# Fitting a helical minibinder to a cyanobacterial DUF4258 protein

The site on this DUF4258 domain-containing protein from Cyanophyceae posed a problem of mixed chemistry. Acidic and hydrophobic side chains lay side by side in its loops, while glutamines and a tyrosine lined its strands. A binder had to cover the greasy groups without stranding the polar ones.

Target sequence: MNTHKQIQQIAATDELLDQAITLTPIRKPKDLNHLQRRQQQRAISNDMIRVAIAYGQQRSDRHGAIIYTLSDRQLKTSPYAKFTDTLRGLQVICLQDFQNLQILTTYWNFDSKRKARK

Starting binder, 70 residues: SKEEVERLLRVFEARYERRFREEGPISLEEAFRMAMSLFRREMPGSSSEERFYFRFLALRIIKEYQRRHQ

Predicted structure:
């Protein structure tokens, strides 16, 4: 079973993951499917995004965006600890609406991934 | 209502801070279970909006507290 499927199985029963969150990307001016293409280009599943939202360290910028970051620290104490090599460095940027989170983009922090693989 | 959720979050925050002060750090999962136990008991007829808002803010409270006390 590949790593993404193993993460999916754990995520399916993890109460910290909000399965009701609609992962609807905020539309870019020219690209309606921008988030989906970023996910495919970077091998980022919807479950990995939900993990980052639940377990990631969060901060807000001054424009109201919320940035979730998965680091080794958060991952080591989570149900996803054995997948740290796969998950470390994932960043998810959201806007919080009163009812949901809208995903602006997602990407890897390559400095974190590069350092951890040494 | 939003007001009921915010009042309950203040109750949760106070209980979490007391627990942390008296017994030390607890995991994100354990703190979240505290929050959801309180939410289910106090707002059993809650809407999906109220549930989302509570969950979101409870996680923010826990993560911020853990960040400050690393």
């Amino acid at each position: 079973m590949n790593t993404h499927k193993q993460i999916q199985q754990i995520a399916a029963t993890d109460e910290l993951l909000d399965q009701a969150i609609t992962l609807t990307p905020i539309r870019k001016p020219k690209d309606l499917n921008h988030l989906q293409r970023r996910q495919q280009q970077r091998a980022i599943s919807n479950d990995m995004i939900r993990v980052a939202i639940a377990y990631g360290q969060q901060r807000s910028d001054r424009h109201g965006a919320i940035i979730y970051t998965l680091s080794d620290r958060q991952l080591k104490t989570s149900p996803y600890a054995k997948f740290t090599d796969t998950l470390r460095g994932l960043q998810v940027i959201c806007l919080q609406d009163f009812q949901n989170l809208q995903i602006l983009t997602t990407y890897w922090n390559f400095d974190s991934k590069r350092k951890a693989r040494k | 209502s939003k007001e009921e959720v915010e009042r309950l979050l203040r109750v949760f925050e106070a209980r979490y801070e007391r627990r942390f002060r008296e017994e030390g750090p607890i995991s994100l999962e354990e703190a979240f279970r505290m929050a959801m136990s309180l939410f289910r008991r106090e707002m059993p007829g809650s809407s999906s909006e109220e549930r989302f808002y509570f969950r979101f803010l409870a996680l923010r409270i826990i993560k911020e507290y853990q960040r400050r006390h690393q």

Structures and binding outcomes alike were computed by a predictive model, not measured. Each design was built on and compared with the reference, meaning the best binder up to that point. All changes were in the binder.

## p.Arg33Tyr and p.Arg60Gln

Together, p.Arg33Tyr and p.Arg60Gln were expected to lower affinity sharply. Arg33 in helix 2 had lain against the target's Glu15, and Arg60 in helix 3 against its Gln58. The altered binder could not be placed reliably, so no new contacts explained the loss, and neither change could be singled out.

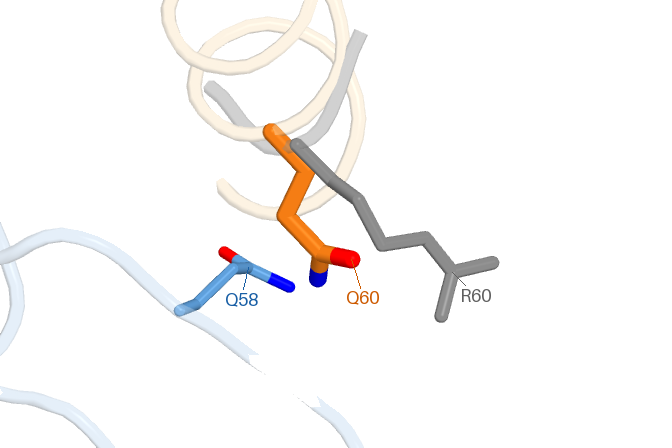
The p.Arg60Gln change beside target Gln58, with the old side chain gray, the new one orange and target residues blue. Here and below, any dashes link polar atoms that lie close in one sampled model; the text counts only contacts that most of the models share.

## p.Glu49Gln and p.Arg60Asn

The predicted effect of p.Glu49Gln with p.Arg60Asn on binding was an improvement. In helix 3, Gln49 kept the glutamate's contact with target Gln99 and added Phe98. Asn60 stayed against target Gln58, formed a backbone hydrogen bond with it, and hydrogen-bonded to Tyr68. A short amide plausibly suited these polar strands, though the credit belonged to the pair. This design became the reference.

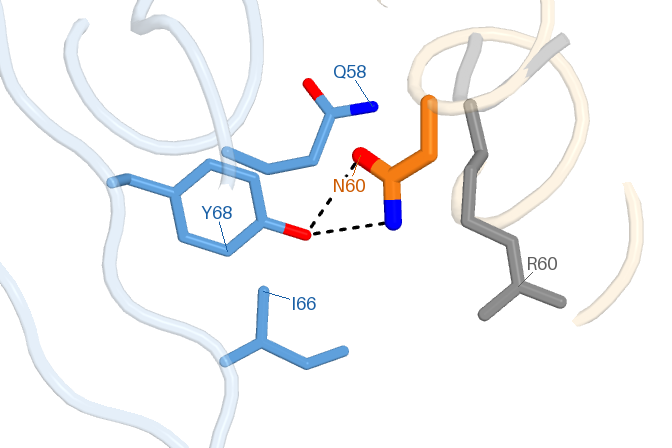
The p.Arg60Asn change with target Gln58, Ile66 and Tyr68.

## p.Ser1Ala and p.Phe32Tyr

Combining p.Ser1Ala and p.Phe32Tyr was likely a major setback. The N-terminal residue only grazed target Phe98 in either form. In helix 2, Tyr32 still met the target's Glu15 and Leu16 and gained a hydrogen bond to the Glu15 backbone, but binder Arg55 lost its bonds to the backbone of Glu15 and Leu17. The new hydroxyl may have competed with the arginine for this loop.

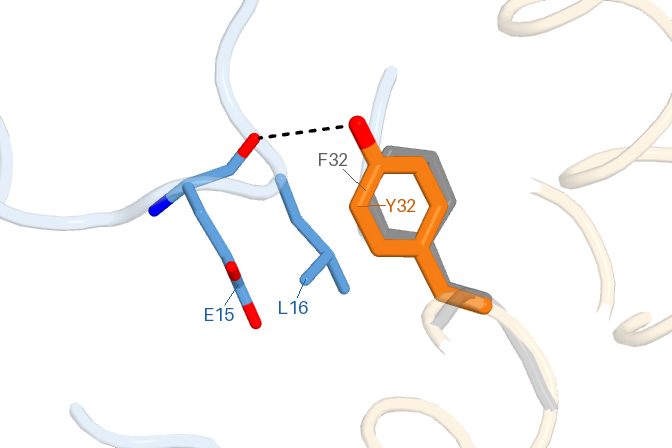
The p.Phe32Tyr change with target Glu15 and Leu16.

## p.Phe56Gln and p.Glu64Ala

The helix 3 changes p.Phe56Gln and p.Glu64Ala were expected to weaken binding greatly. Phe56 had rested against the target's Ile53, Ile66, Tyr68, Gln96 and Leu101, whereas glutamine only brushed part of that patch. Binder Asn60 also lost its bond to Tyr68. Glu64 had been marginal, near target Gln57 and Gln58, so placing a polar group on a largely hydrophobic surface seemed the likelier cause.

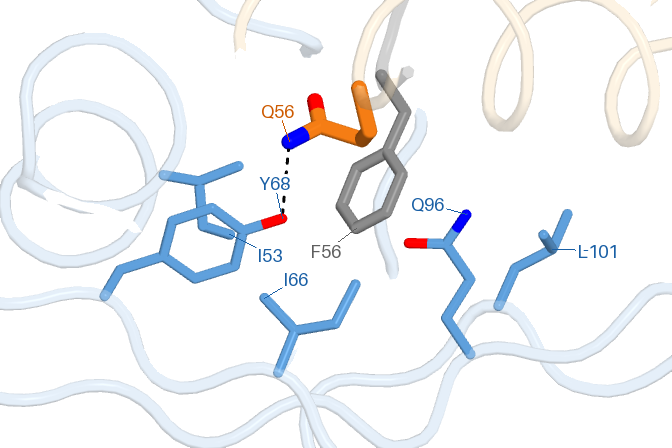
The p.Phe56Gln change with target Ile53, Ile66, Tyr68, Gln96 and Leu101.

## p.Lys2Glu and p.Gln49Phe

Judged against the reference, p.Lys2Glu with p.Gln49Phe brought a large reduction in predicted binding. Lys2 in helix 1 and Gln49 in helix 3 had both touched target Phe98, with Gln49 also reaching Gln99. One change reversed a charge and the other added a bulky ring, but no dependable complex emerged to show which mattered.

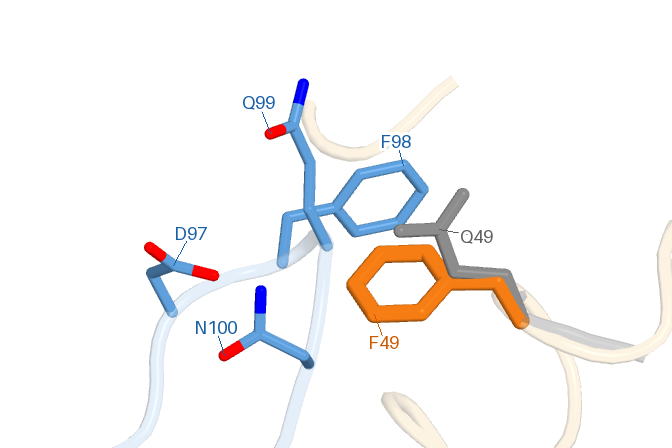
The p.Gln49Phe variant laid onto the earlier design's pose, with target Asp97, Phe98, Gln99 and Asn100.

## p.Phe52Leu

On its own, p.Phe52Leu was likely an improvement. In helix 3, leucine kept the ring's contacts with target Ile21 and Leu101 and added Asp18. Binder Tyr53 now reached Leu101 and binder Asn60 hydrogen-bonded to target Gln96, although binder Gln49 and Phe56 gave up some contacts. The smaller hydrophobic group may have let the helix settle more comfortably. This design became the reference.

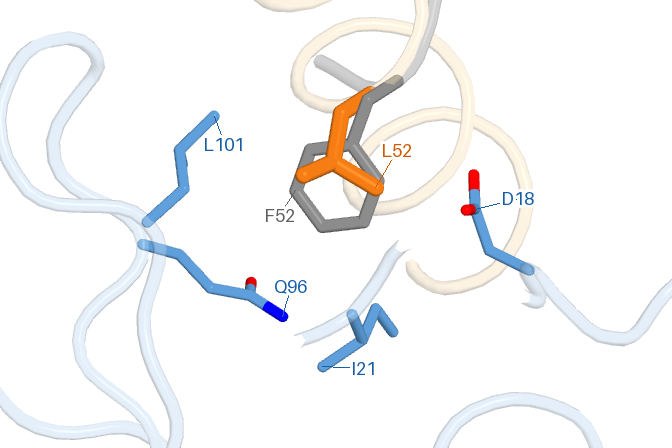
The p.Phe52Leu change with target Asp18, Ile21, Gln96 and Leu101.

## p.Phe56Leu and p.Arg67Asn

The pair p.Phe56Leu and p.Arg67Asn, both in helix 3, was expected to raise affinity. Leu56 kept contact with target Gln96 but lost the ring's contacts with Ile21 and Ile53. Asn67 remained against target Gln57 and gained a hydrogen bond to Arg73. Replacing a positive charge near that arginine with a hydrogen-bond acceptor may have helped, but neither change was tested alone. Both were carried into the reference.

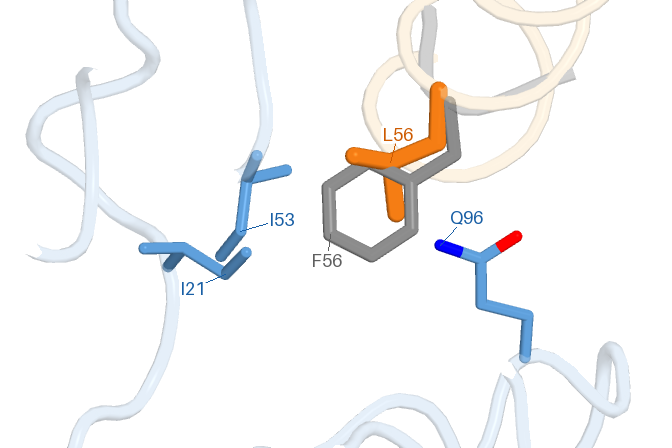
The p.Phe56Leu change with target Ile21, Ile53 and Gln96.

## p.Ser1Ile and p.Lys2Thr

The computed effect of p.Ser1Ile with p.Lys2Thr was a steep reduction in binding. At the N-terminus, Ile1 lost the serine's faint contact with target Phe98, and Thr2 only skimmed the ring that lysine had lain against. Binder Gln49 and Glu50 also stopped packing there, suggesting that the long lysine had helped hold a cluster around Phe98.

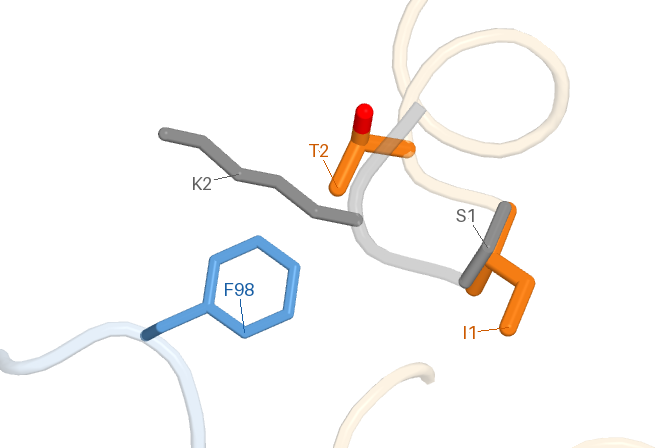
The p.Lys2Thr and p.Ser1Ile changes with target Phe98.

## p.Lys2Arg and p.Gln49Ala

Pairing p.Lys2Arg with p.Gln49Ala was likely a setback. Arg2 preserved the helix 1 contact with target Phe98. In helix 3, Gln49 had both touched Phe98 and hydrogen-bonded to its backbone, whereas alanine could offer no side-chain bond and hardly reached the loop. Binder Leu52 also left target Leu101, and binder Asn60 lost its bond to Gln96. The missing amide was the more plausible cause.

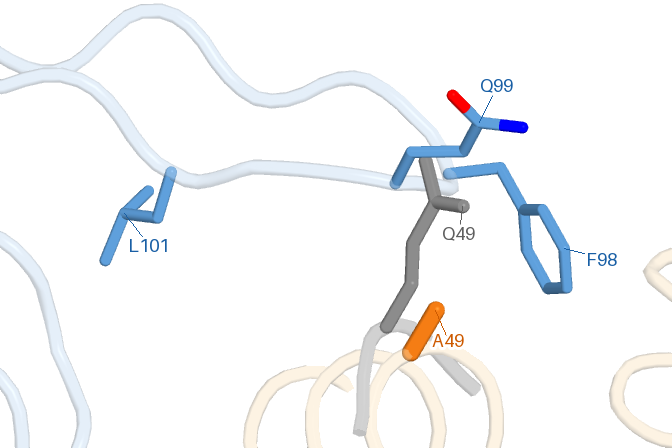
The p.Gln49Ala change with target Phe98, Gln99 and Leu101.

## p.Lys2Arg and p.Leu59Ala

Together, p.Lys2Arg and p.Leu59Ala were expected to lower affinity severely. Leu59 in helix 3 had spanned the target's Leu16 and Ala54, a reach that a methyl group would struggle to match. The new binding arrangement was too uncertain to read. Because Arg2 had still contacted target Phe98 in the previous design, suspicion fell mainly on the lost leucine.

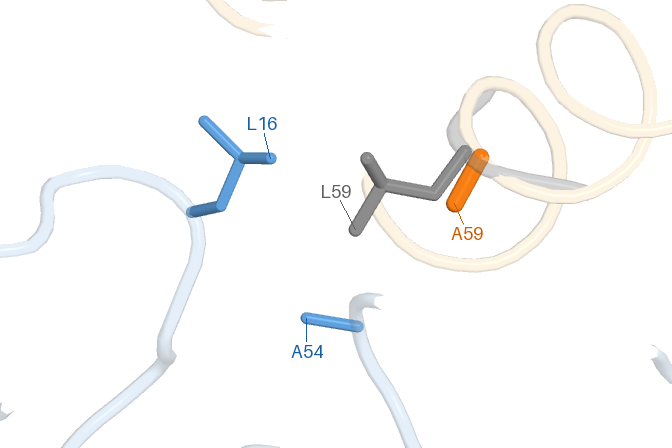
The p.Leu59Ala variant laid onto the earlier design's pose, with target Leu16 and Ala54.

## p.Asn60Asp

The effect of p.Asn60Asp alone was a large reduction in modelled binding, with no trustworthy placement of the binder. From helix 3, Asn60 had hydrogen-bonded to the target's Gln58, Tyr68 and Gln96. Aspartate has nearly the same shape but cannot donate a side-chain hydrogen bond, and burying its charge among neutral partners was probably costly.

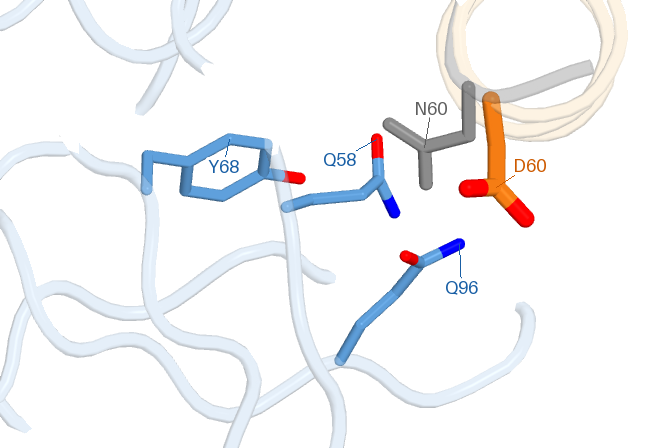
The p.Asn60Asp change with target Gln58, Tyr68 and Gln96.

## p.Leu28Thr and p.Glu29Ile

The helix 2 changes p.Leu28Thr and p.Glu29Ile were likely a step backward. Thr28 kept the leucine's contact with target Leu16 but lost Tyr55, while Ile29 stayed on Leu16 and added Glu15. Binder Leu59 also came away from Leu16. Hydrophobic cover may have thinned overall, and both new residues are beta-branched, which helices tend to disfavor.

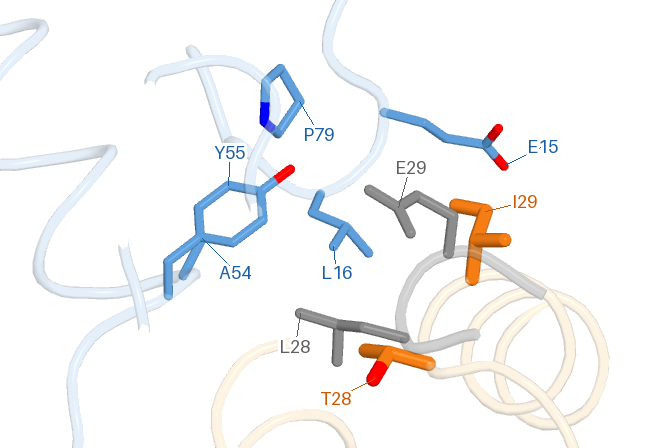
The p.Glu29Ile and p.Leu28Thr changes with target Glu15, Leu16, Ala54, Tyr55 and Pro79.

## p.Glu50Met and p.Gln70Asp

Introducing p.Glu50Met and p.Gln70Asp was expected to cut affinity substantially. Met50 in helix 3 stayed against target Phe98 and added a backbone hydrogen bond with Gln99, but binder Gln49 lost its hold on Phe98. At the C-terminus, Asp70 dropped the glutamine's contact with target Arg73, despite its complementary charge. Disturbance at either end of the interface could have been responsible.

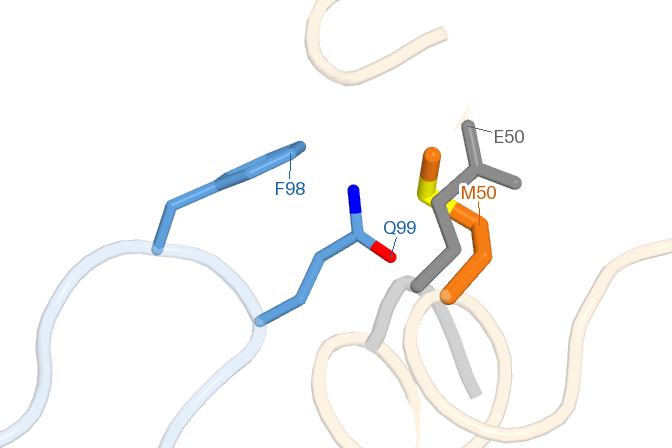
The p.Glu50Met change with target Phe98 and Gln99.

## p.Leu52Met and p.Gln70Met

The predicted effect of p.Leu52Met with p.Gln70Met was roughly neutral, and the reference was retained. Met52 in helix 3 kept target Ile21 and traded Asp18 and Leu101 for Ala20, while the terminal Met70 made no lasting contact. Unless the changes offset each other, another flexible hydrophobic group could serve at 52, and the contact with target Arg73 from position 70 was dispensable.

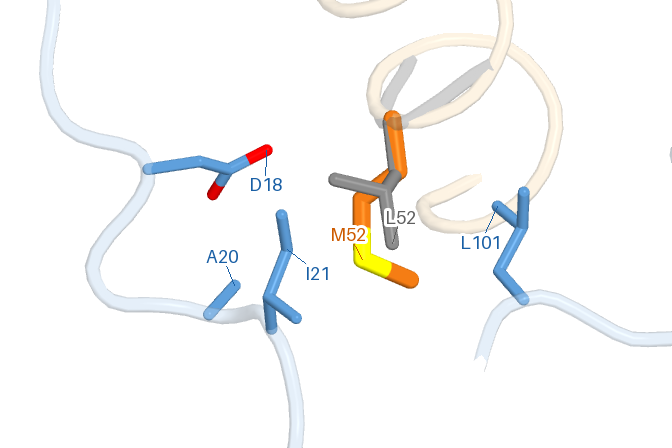
The p.Leu52Met change with target Asp18, Ala20, Ile21 and Leu101.

## p.Lys2Glu and p.Asn60Arg

Combining p.Lys2Glu and p.Asn60Arg was likely a setback. Glu2 in helix 1 still touched target Phe98. Back in helix 3, arginine kept the backbone bond with target Gln58 and reached Ile66, but gave up the bonds to Tyr68 and Gln96. Binder Lys63 shifted from target Ala54 and Tyr55 toward Gln58. This supported a preference for asparagine at 60, although the charge reversal at 2 may have contributed.

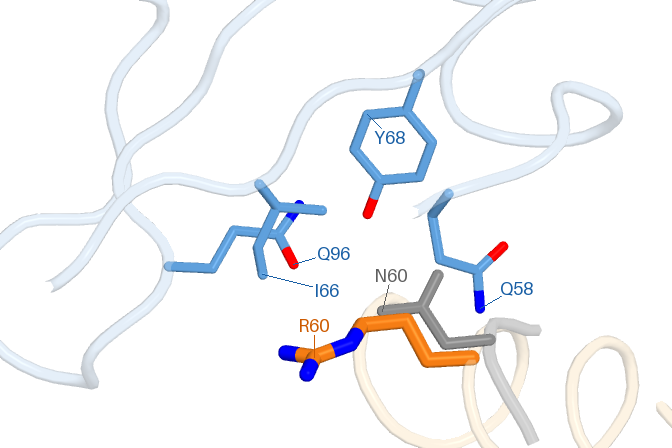
The p.Asn60Arg change with target Gln58, Ile66, Tyr68 and Gln96.

## p.Arg33Ala

By itself, p.Arg33Ala was expected to leave affinity essentially intact, and it was not carried forward. Arg33 in helix 2 had formed a salt bridge with target Glu15, whereas alanine had no persistent partner. The bridge apparently contributed little, as is common when water competes for both charges.

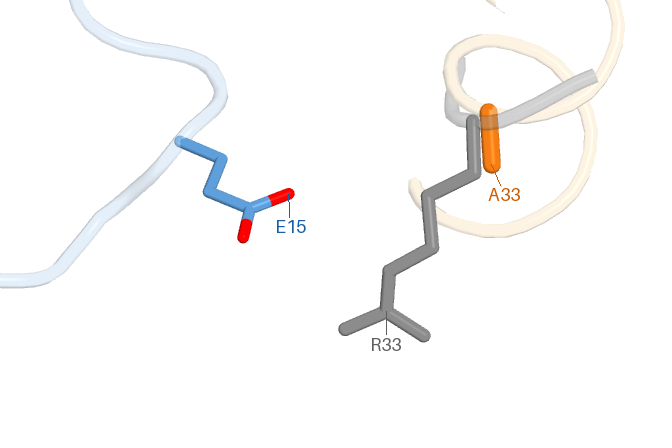
The p.Arg33Ala change with target Glu15.

## p.Glu50Phe and p.Leu52His

Against the reference, p.Glu50Phe with p.Leu52His in helix 3 produced a large reduction in predicted binding. Phe50 remained on target Phe98, but binder Gln49 lost its bond to that residue's backbone. His52 hydrogen-bonded to target Asp18 and touched Ala20 while abandoning Ile21 and Leu101. The polar bond probably could not repay the lost hydrophobic contact, though the added ring at 50 was also suspect.

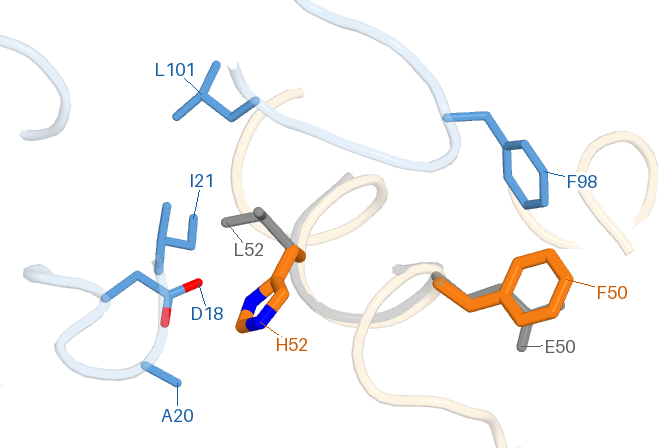
The p.Leu52His and p.Glu50Phe changes with target Asp18, Ala20, Ile21, Phe98 and Leu101.

## The resulting binder

The best design carried p.Glu49Gln, p.Phe52Leu, p.Phe56Leu, p.Arg60Asn and p.Arg67Asn, all in helix 3. Its interface was modelled with confidence, and its predicted binding was far better than that of the starting binder.

Final sequence: SKEEVERLLRVFEARYERRFREEGPISLEEAFRMAMSLFRREMPGSSSQERLYFRLLALNIIKEYQNRHQ

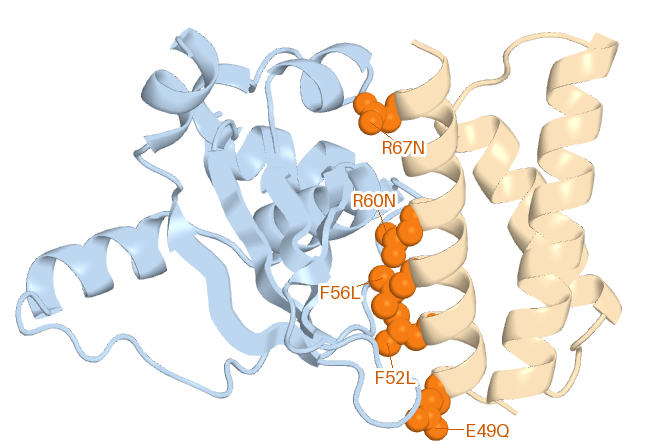
The whole final complex, with the target pale blue, the binder pale orange and side chains that differ from the start shown as orange spheres.

## What the predictions favored

The predictions favored moderately sized hydrophobic side chains along helix 3: leucine at 52 against target Ile21 and Leu101, at 56 against Gln96, and at 59 across Leu16 and Ala54. From helix 2, binder Leu28 and Phe32 also covered target Leu16.

Around these, neutral amides were preferred, with binder Asn60 bonding to target Tyr68 and Gln96, Gln49 to the Phe98 backbone, and Asn67 to Arg73. Long side chains at binder positions 2 and 50 flanked target Phe98. Binder Arg55 engaged target Asp18 and the neighboring backbone, and binder Lys63 bonded to the backbone of Ile53, Ala54 and Gly56, though neither was ever varied. Binder Arg33, and perhaps Gln70, offered room for change.

The clearest thing to avoid was aspartate at 60. Evidence from paired changes also argued against polar groups at 52 or 56, shorter side chains at 2, 28, 49 or 59, tyrosine at 32, and large hydrophobic groups at 49 or 50. A new hydrogen bond was a poor guide to predicted affinity when established contacts disappeared alongside it.